# A nanobody against an anti-sigma factor antagonist

Start with a methionine. It sits on a loop in an otherwise helical site on our target, an anti-sigma factor antagonist from Leptospiraceae.

Here is the target: MDVQVKDDIRIIKFSGAILKVDSDEIEKELSKLTQSSVKKIILDLTKVHNICSTALGIFVATKRKLKPMNGDIKVIVVDEDLIQLFEITMLDKVFEIFPDLSAAMEGFQLDEEDSN

And here is the starting nanobody: QVQLVESGGGLVQAGASLRLSCAASGSISDVEIYNVGWYRQAPGKQRELVAAIIVVVEETNYADSVKGRFTISRDRAKNMVYLQMNSLKPEDTAVYYCNFRYEGDDKYQQSWGQGTQVTVSS

Here is the predicted structure of the unmutated complex.
Amino acid sequence: MDVQVKDDIRIIKFSGAILKVDSDEIEKELSKLTQSSVKKIILDLTKVHNICSTALGIFVATKRKLKPMNGDIKVIVVDEDLIQLFEITMLDKVFEIFPDLSAAMEGFQLDEEDSN
Amino acid sequence: QVQLVESGGGLVQAGASLRLSCAASGSISDVEIYNVGWYRQAPGKQRELVAAIIVVVEETNYADSVKGRFTISRDRAKNMVYLQMNSLKPEDTAVYYCNFRYEGDDKYQQSWGQGTQVTVSS
């Protein structure tokens, strides 16, 4: 998992399969970000084809922690099976889903405009 | 296959409460349940989400129009899903449908109940 910084946004890129064994590291890294006053996270799942429920739970818990700080998580998903998973679970109603990084970053810009 | 039967609908006055029940049966132990929920359809309108439990992360999702008034819950041992509806309004009048979304036989599937009528008079 790779972390990139653009302005006040943290972009976390995953690849392959996100398994239960990966979840402790993911939770640790996301907790560091929320404790350090990071408010804007993009989960880049463009290279992901499988994700376990434990990791999804960590992402939802992180979104909850960001909400009182006026922050959010936005998600990039392109894999058809993963899109279908978000739809059938209704996680597409929990997260804003974007087709690419530009769209996700624009989503944060629009959120800033609405709050003003 | 998962079969769903709703019950608990009826005619009530505005401000009253109702509790809807959804009994699930069939091959429930053979499937992985991802989502359970309640939808409603008023005459001349599209079916809309009312409330759902996102089972994979154990979170609830509510339509804005029912937040604070309706509560979805689940009894896994009894294969029941409930919708507690408080402070009912005439605008809540609709046929209410239970929905399960699951994976069985390596396919994503849904099951719907036949619906139960809720009518709220002013």
């Amino acid at each position: 998992m790779d972390v990139q910084v653009k302005d006040d946004i943290r972009i976390i890129k995953f690849s392959g399969a996100i398994l239960k064994v990966d979840s402790d590291e993911i939770e640790k890294e996301l907790s560091k970000l929320t404790q350090s006053s990071v408010k804007k996270i993009i989960l880049d799942l463009t290279k992901v084809h499988n994700i376990c429920s434990t990791a999804l739970g960590i992402f939802v818990a992180t979104k909850r922690k960001l909400k009182p700080m006026n922050g959010d998580i936005k998600v990039i998903v392109v894999d058809e099976d993963l899109i279908q998973l978000f739809e059938i679970t209704m996680l597409d109603k929990v997260f804003e889903i974007f087709p690419d990084l530009s769209a996700a970053m624009e989503g944060f810009q629009l959120d800033e405009e609405d709050s003003n | 296959q998962v079969q769903l039967v709703e019950s608990g609908g009826g005619l009530v006055q505005a401000g009253a409460s109702l509790r809807l029940s959804c009994a699930a049966s069939g091959s429930i132990s053979d499937v992985e349940i991802y989502n359970v929920g309640w939808y409603r359809q008023a005459p001349g309108k599209q079916r809309e989400l009312v409330a759902a439990i996102i089972v994979v992360v154990e979170e609830t999702n509510y339509a804005d129009s029912v937040k604070g008034r309706f509560t979805i819950s689940r009894d896994r041992a009894k294969n029941m899903v409930y919708l507690q509806m408080n402070s009912l309004k005439p605008e809540d009048t609709a046929v209410y449908y239970c929905n399960f979304r699951y994976e069985g036989d390596d396919k994503y599937q849904q099951s719907w109940g036949q619906g139960t009528q809720v009518t709220v008079s002013s």

All the structures and outcomes here are computed predictions of binding, with nothing measured. Numbering runs sequentially along each chain, without an antibody scheme. We compare each variant with the working design, the best so far, from which it is made.

## 1. E59P

We begin in CDR2, where the nanobody's E59 lies against the target's R64 and forms a salt bridge with it. Substitute proline, and the variant ranks worse. No reliable pose emerges. The charge is gone, but proline also restricts the backbone, which may be what matters.

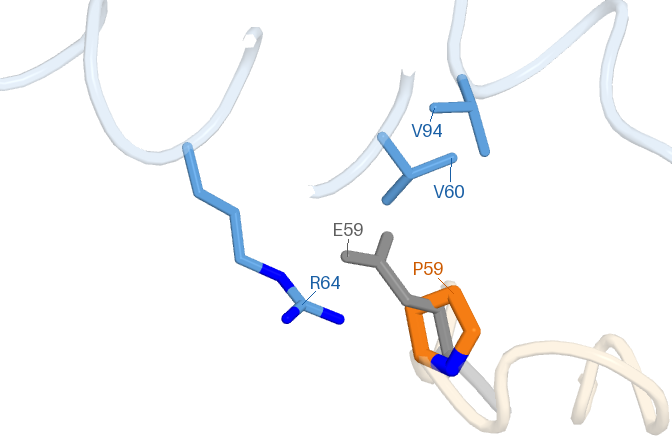
E59P laid onto the earlier pose, with the old side chain gray, the new one orange, and target V60, R64 and V94 blue. Throughout, dashed lines are the polar contacts of just the one model drawn; the description keeps to bonds found in a majority of the models.

## 2. A52K

Also in CDR2, A52 touches that loop methionine, the target's M90. With lysine here, predicted affinity falls. The binder cannot be placed with confidence; a long, charged side chain probably fits poorly against the nonpolar methionine.

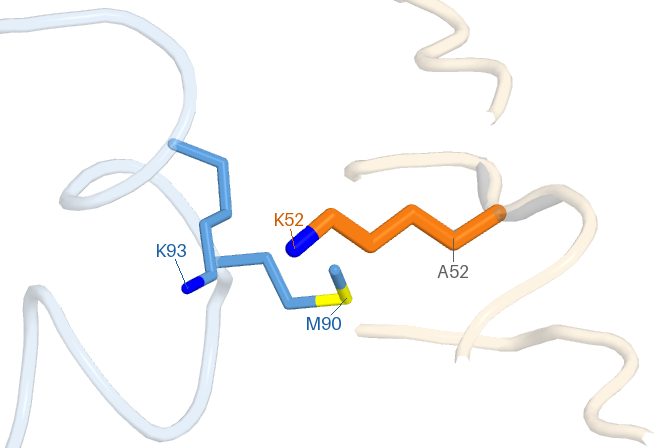
A52K laid onto the earlier pose, beside target M90 and K93.

## 3. R101K

In CDR3, R101 hydrogen-bonds to the backbone of target E87 and rests on I88 and M90. Lysine keeps the positive charge. This variant is expected to be a weaker binder. Its pose is uncertain, but the result suggests that arginine's reach and flat, hydrogen-bonding tip matter beyond charge.

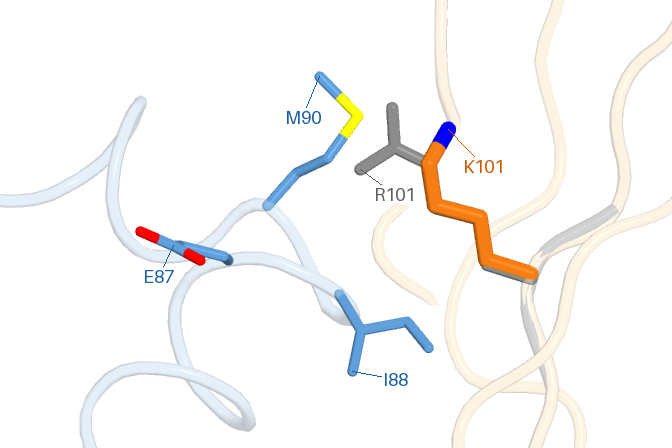
R101K laid onto the earlier pose, with target E87, I88 and M90.

## 4. Y108S

Further along CDR3, Y108 covers the target's Q84 and I88. Replacing it with serine is predicted to diminish binding. We have no trustworthy pose, though serine is presumably too short and polar to cover that helix face.

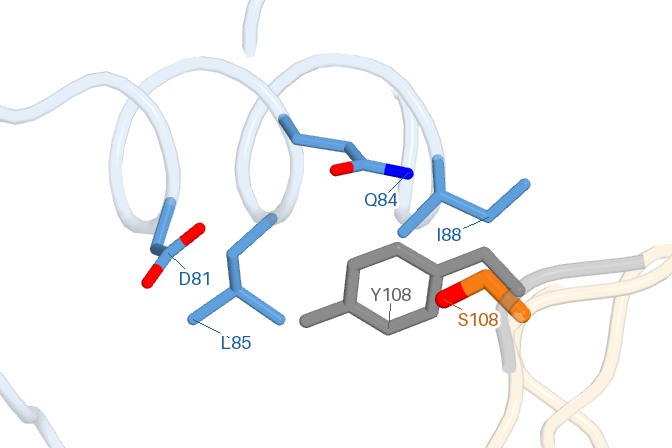
Y108S beside target Q84, L85 and I88.

## 5. V57F

Back in CDR2, V57 nestles against target L56, G57, V60 and L91. Phenylalanine offers a larger nonpolar surface, and the variant ranks worse. The complex takes no dependable shape, perhaps because a ring needs more room than this spot allows.

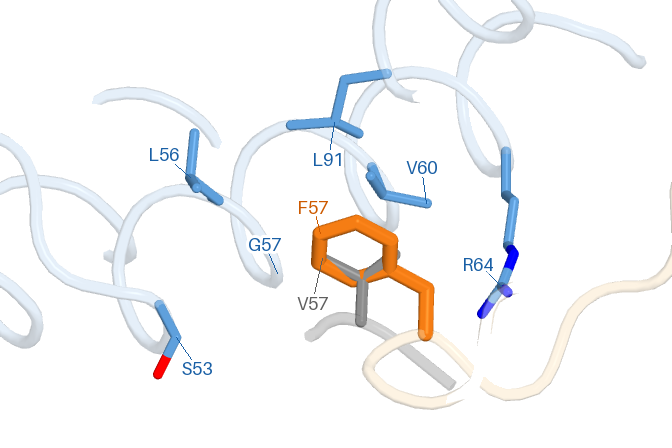
V57F among target L56, G57, V60 and L91.

## 6. N35W

Now take N35 in CDR1, which hydrogen-bonds to the backbone of target T89 and touches M90. When it becomes tryptophan, predicted affinity falls. The new contacts are unresolved, but crowding at the target's loop is a plausible cause.

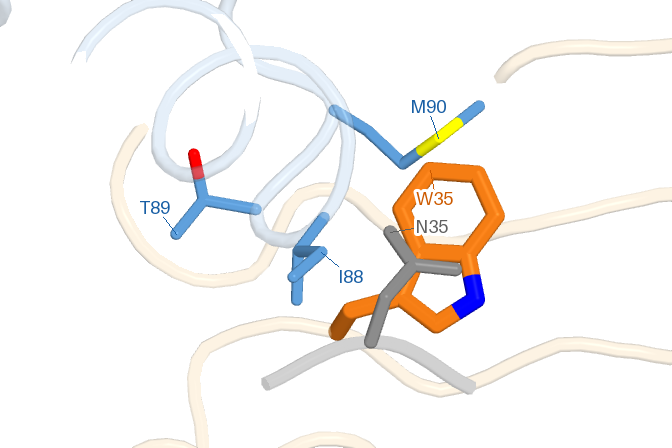
N35W near target I88, T89 and M90.

## 7. I54P

The nanobody's I54, in CDR2, leans on target M90 and L91. Proline here is expected to make a weaker binder. Without a credible pose, we can only infer that it sacrifices hydrophobic contact, distorts CDR2, or both.

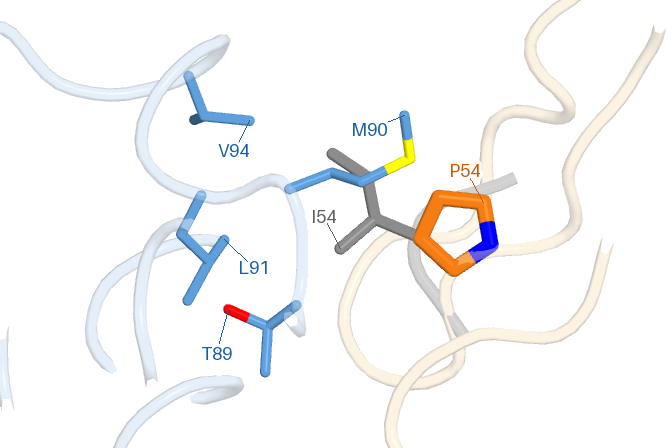
I54P with target M90, L91 and V94.

## 8. V57Y

Return to the binder's V57, against target L56, G57, V60 and L91, and try tyrosine. It ranks worse, so the starting nanobody remains our working design. As with phenylalanine, the placement is uncertain, and bulk is the likely problem.

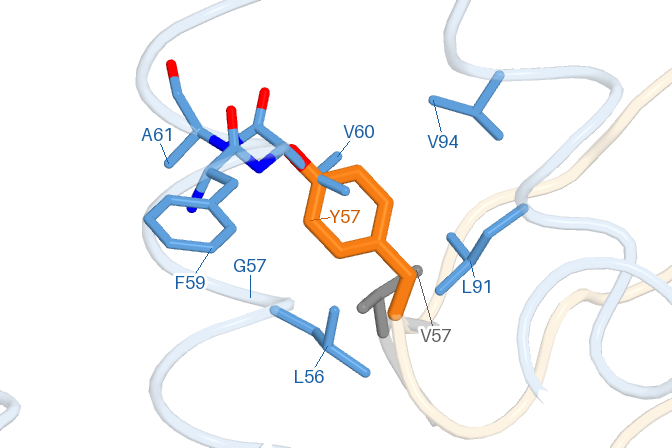
V57Y laid onto the earlier pose, near target L56, G57, V60 and L91.

## 9. N35A

This time the binder's N35 becomes alanine, removing the amide that bonds to the backbone of target T89, beside M90. Predicted affinity rises sharply, and N35A enters the working design.

A35 still touches target M90, while contacts shift elsewhere. Binder L49 meets target K93, binder V56 reaches target L91, and binder Q110 meets target I88, although binder Y34 loses target L85. A smaller residue may let the whole surface settle more closely. Burying an amide also costs its bonds to water, which the old hydrogen bond may not have repaid.

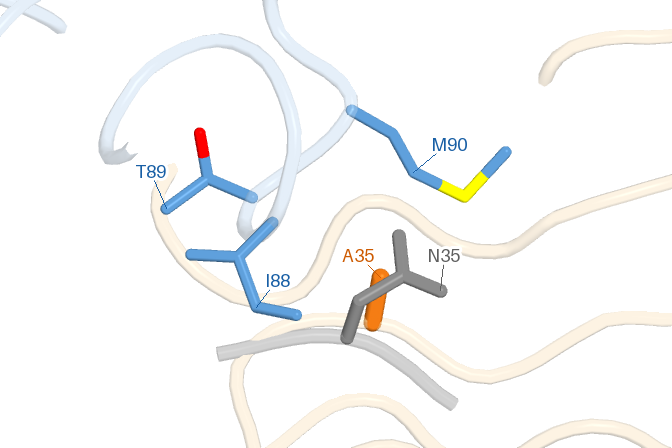
N35A beside target I88, T89 and M90.

## 10. V57A

The binder's V57 now touches target L56, V60 and L91. Trimming it to alanine is predicted to boost binding, and we carry the substitution forward.

A57 keeps target V60, and its backbone hydrogen-bonds to target R64. In CDR1, E32 gains a hydrogen bond to target S53. Binder V56 trades target T89 for L56, and binder L49 leaves target K93. Together with the two aromatic variants, this suggests that a small side chain lets CDR2 approach the helix.

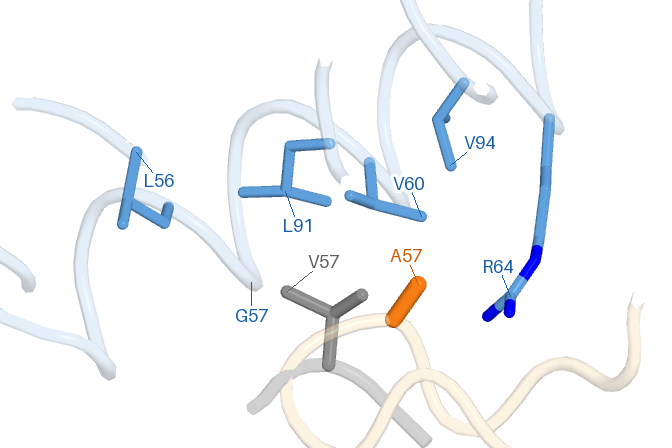
V57A with target L56, V60, R64 and L91.

## 11. S29D

S29, in CDR1, has no lasting contact with the target. Make it aspartate, and predicted affinity is essentially unchanged. The new charge finds no steady partner either, which probably explains the result. We keep serine.

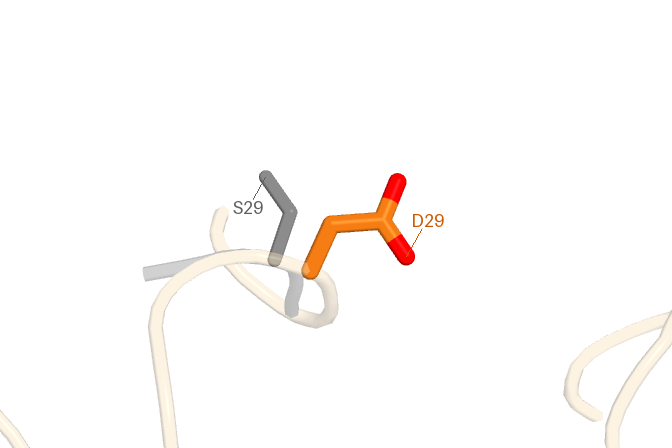
S29D, with no target residue close enough to be drawn.

## 12. E59Q

Glutamine at binder position 59 preserves glutamate's shape but removes the charge behind its salt bridge to target R64. The variant ranks about the same, and E59 stays. Q59 only grazes target R64 and V94, so the bridge seems to contribute little here.

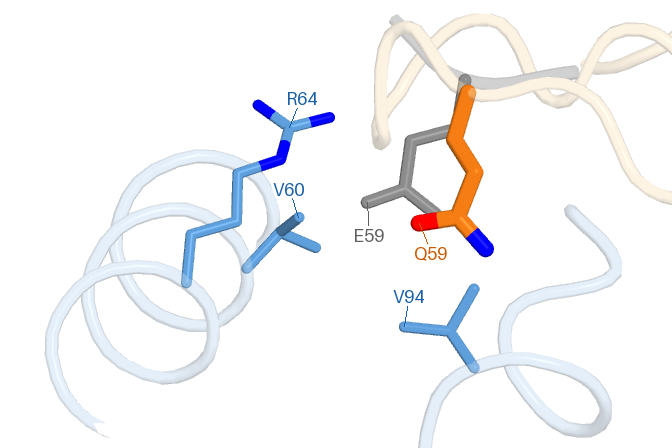
E59Q near target V60, R64 and V94.

## 13. Y108L

In the working design, Y108 lies across target Q84, L85 and I88. With leucine in its place, predicted affinity holds steady, and we retain tyrosine. Leucine reaches the same residues, suggesting that a sizeable nonpolar side chain can do this job without a ring.

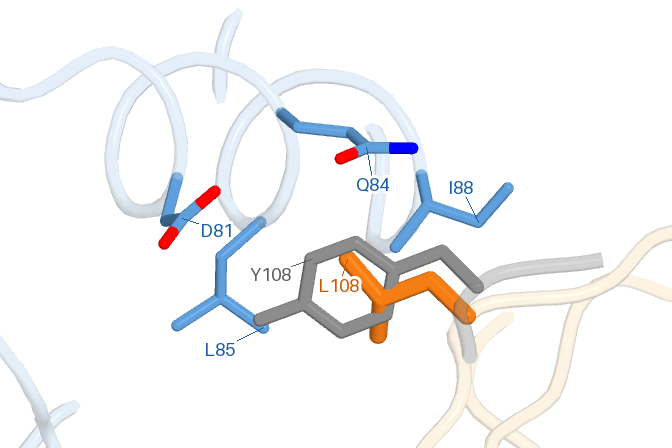
Y108L against target Q84, L85 and I88.

## 14. V56I

Next comes V56 in CDR2, which contacts target L56 and L91. Isoleucine adds a single carbon. The variant is expected to be a stronger binder and becomes the working design. I56 keeps those partners and adds target S53 and T89, apparently filling space that valine leaves open.

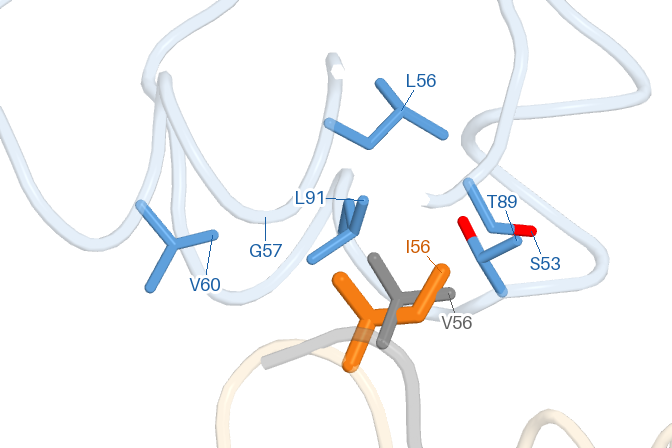
V56I among target S53, L56, T89 and L91.

## 15. E59A

Now cut the binder's E59, still paired with target R64, down to alanine. The ranking hardly moves, and glutamate remains. A59 makes no persistent contact, so the side chain looks dispensable. The earlier proline result may therefore reflect the backbone, although that variant comes from a different working design.

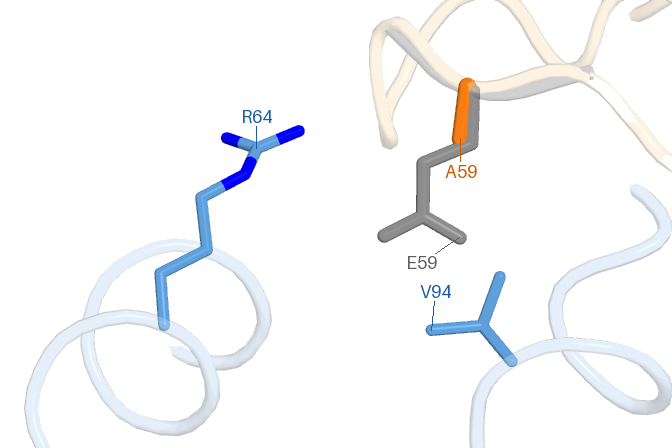
E59A beside target R64 and V94.

## 16. I54K

The binder's I54 currently rests on target M90 and V94. Put lysine there, and predicted affinity falls steeply.

K54 keeps M90 but loses V94. Framework residue L49, which by now also touches target M90, loses that contact, while binder Y34 regains target L85. The likely cost is a charge pushed into a hydrophobic patch.

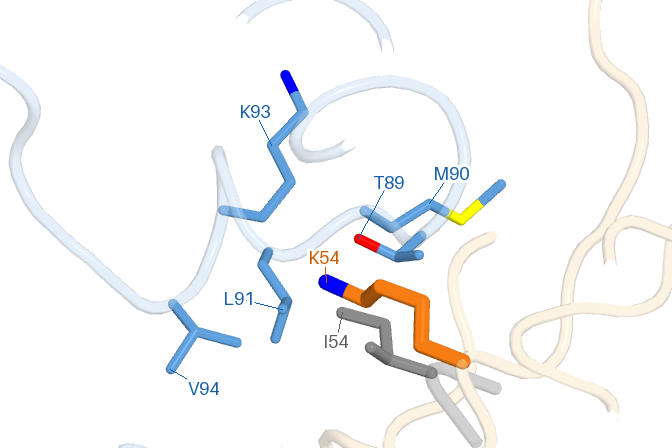
I54K with target M90, K93 and V94.

## 17. Y108F

Phenylalanine removes just the hydroxyl from the binder's Y108, over target Q84, L85 and I88. Predicted binding is much the same, so the working design stands. The ring keeps those contacts, and the hydroxyl appears unnecessary.

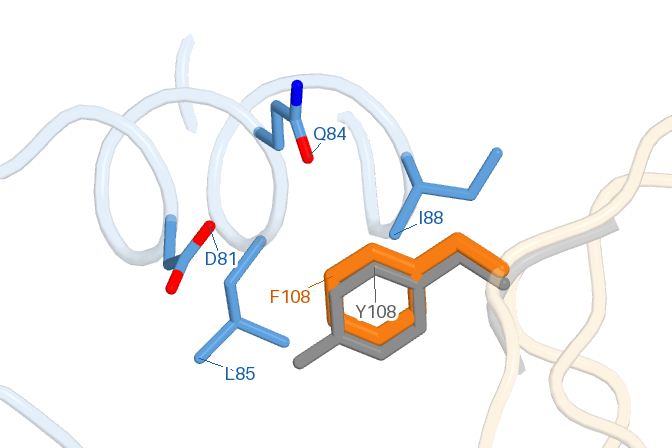
Y108F over target Q84, L85 and I88.

## 18. I54V

Valine shortens the binder's I54, on target M90 and V94, while keeping it nonpolar and branched. This variant ranks worse, and isoleucine stays. V54 touches M90 but no longer V94, so reach seems to matter as well as hydrophobicity.

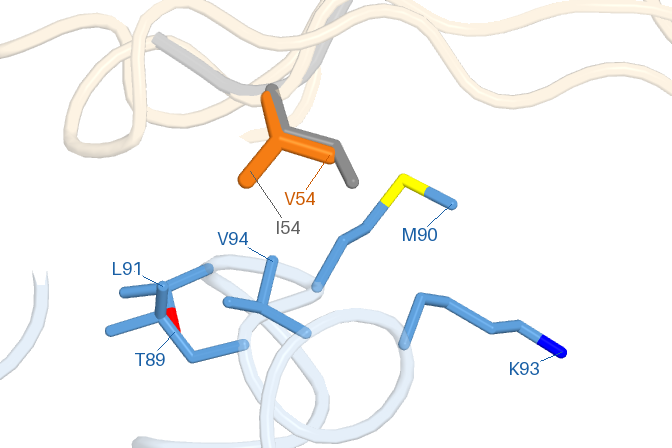
I54V near target M90, L91 and V94.

## 19. A35Y

The binder's A35 sets its methyl group against target M90. Substituting tyrosine is predicted to diminish binding greatly, so we keep alanine.

Y35 still touches the methionine, but binder L49, A52 and R101 all lose it. The ring probably props the surfaces apart, consistent with the tryptophan result.

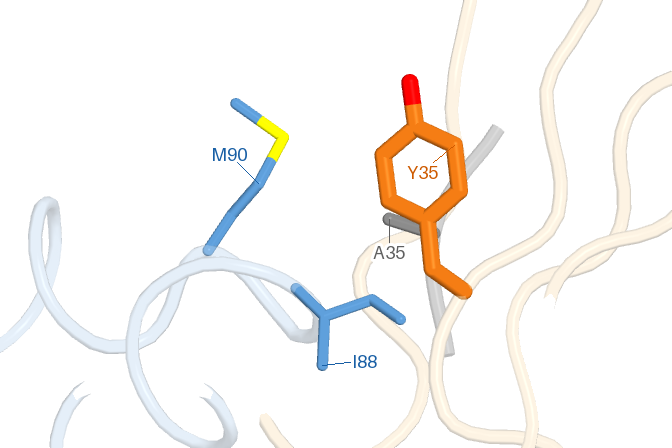
A35Y beside target I88 and M90.

## What this target wants

The best design overall carries N35A, V56I and V57A. It ranks far better than the start, and its interface is predicted with confidence.

Here is its sequence: QVQLVESGGGLVQAGASLRLSCAASGSISDVEIYAVGWYRQAPGKQRELVAAIIVIAEETNYADSVKGRFTISRDRAKNMVYLQMNSLKPEDTAVYYCNFRYEGDDKYQQSWGQGTQVTVSS

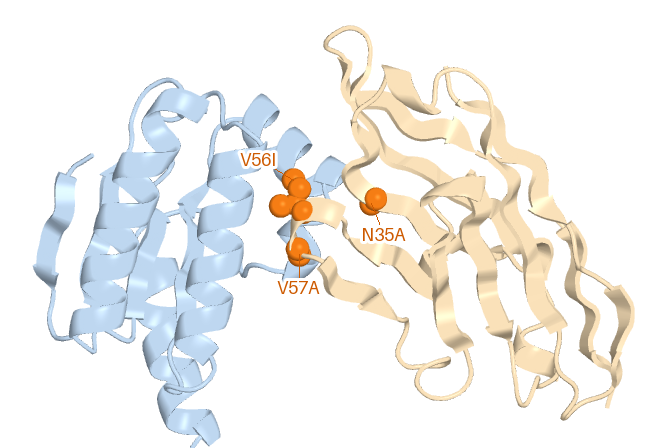
The final complex, with the target pale blue, the binder pale orange, and side chains that differ from the start as orange spheres.

The predictions favor a close, largely nonpolar fit around the target's M90, supplied by binder A35, L49, A52, I54 and R101. Among the residues tried, they prefer small alanines at 35 and 52, isoleucine's reach at 54, and arginine at 101, which also bonds to the backbone of target E87.

Nearby in CDR2, they favor isoleucine at 56, reaching from target S53 and L56 to T89 and L91, and alanine at 57, with its backbone bonded to target R64. Binder Y34, Y108 and Q110 gather on target I88, and tyrosine, phenylalanine and leucine serve about equally at 108. The salt bridge from binder E59 appears optional.

On the binder, the predictions argue against aromatic rings at 35 or 57, lysine at 52, 54 or 101, proline at 54 or 59, and shrinking 54 to valine or 108 to serine.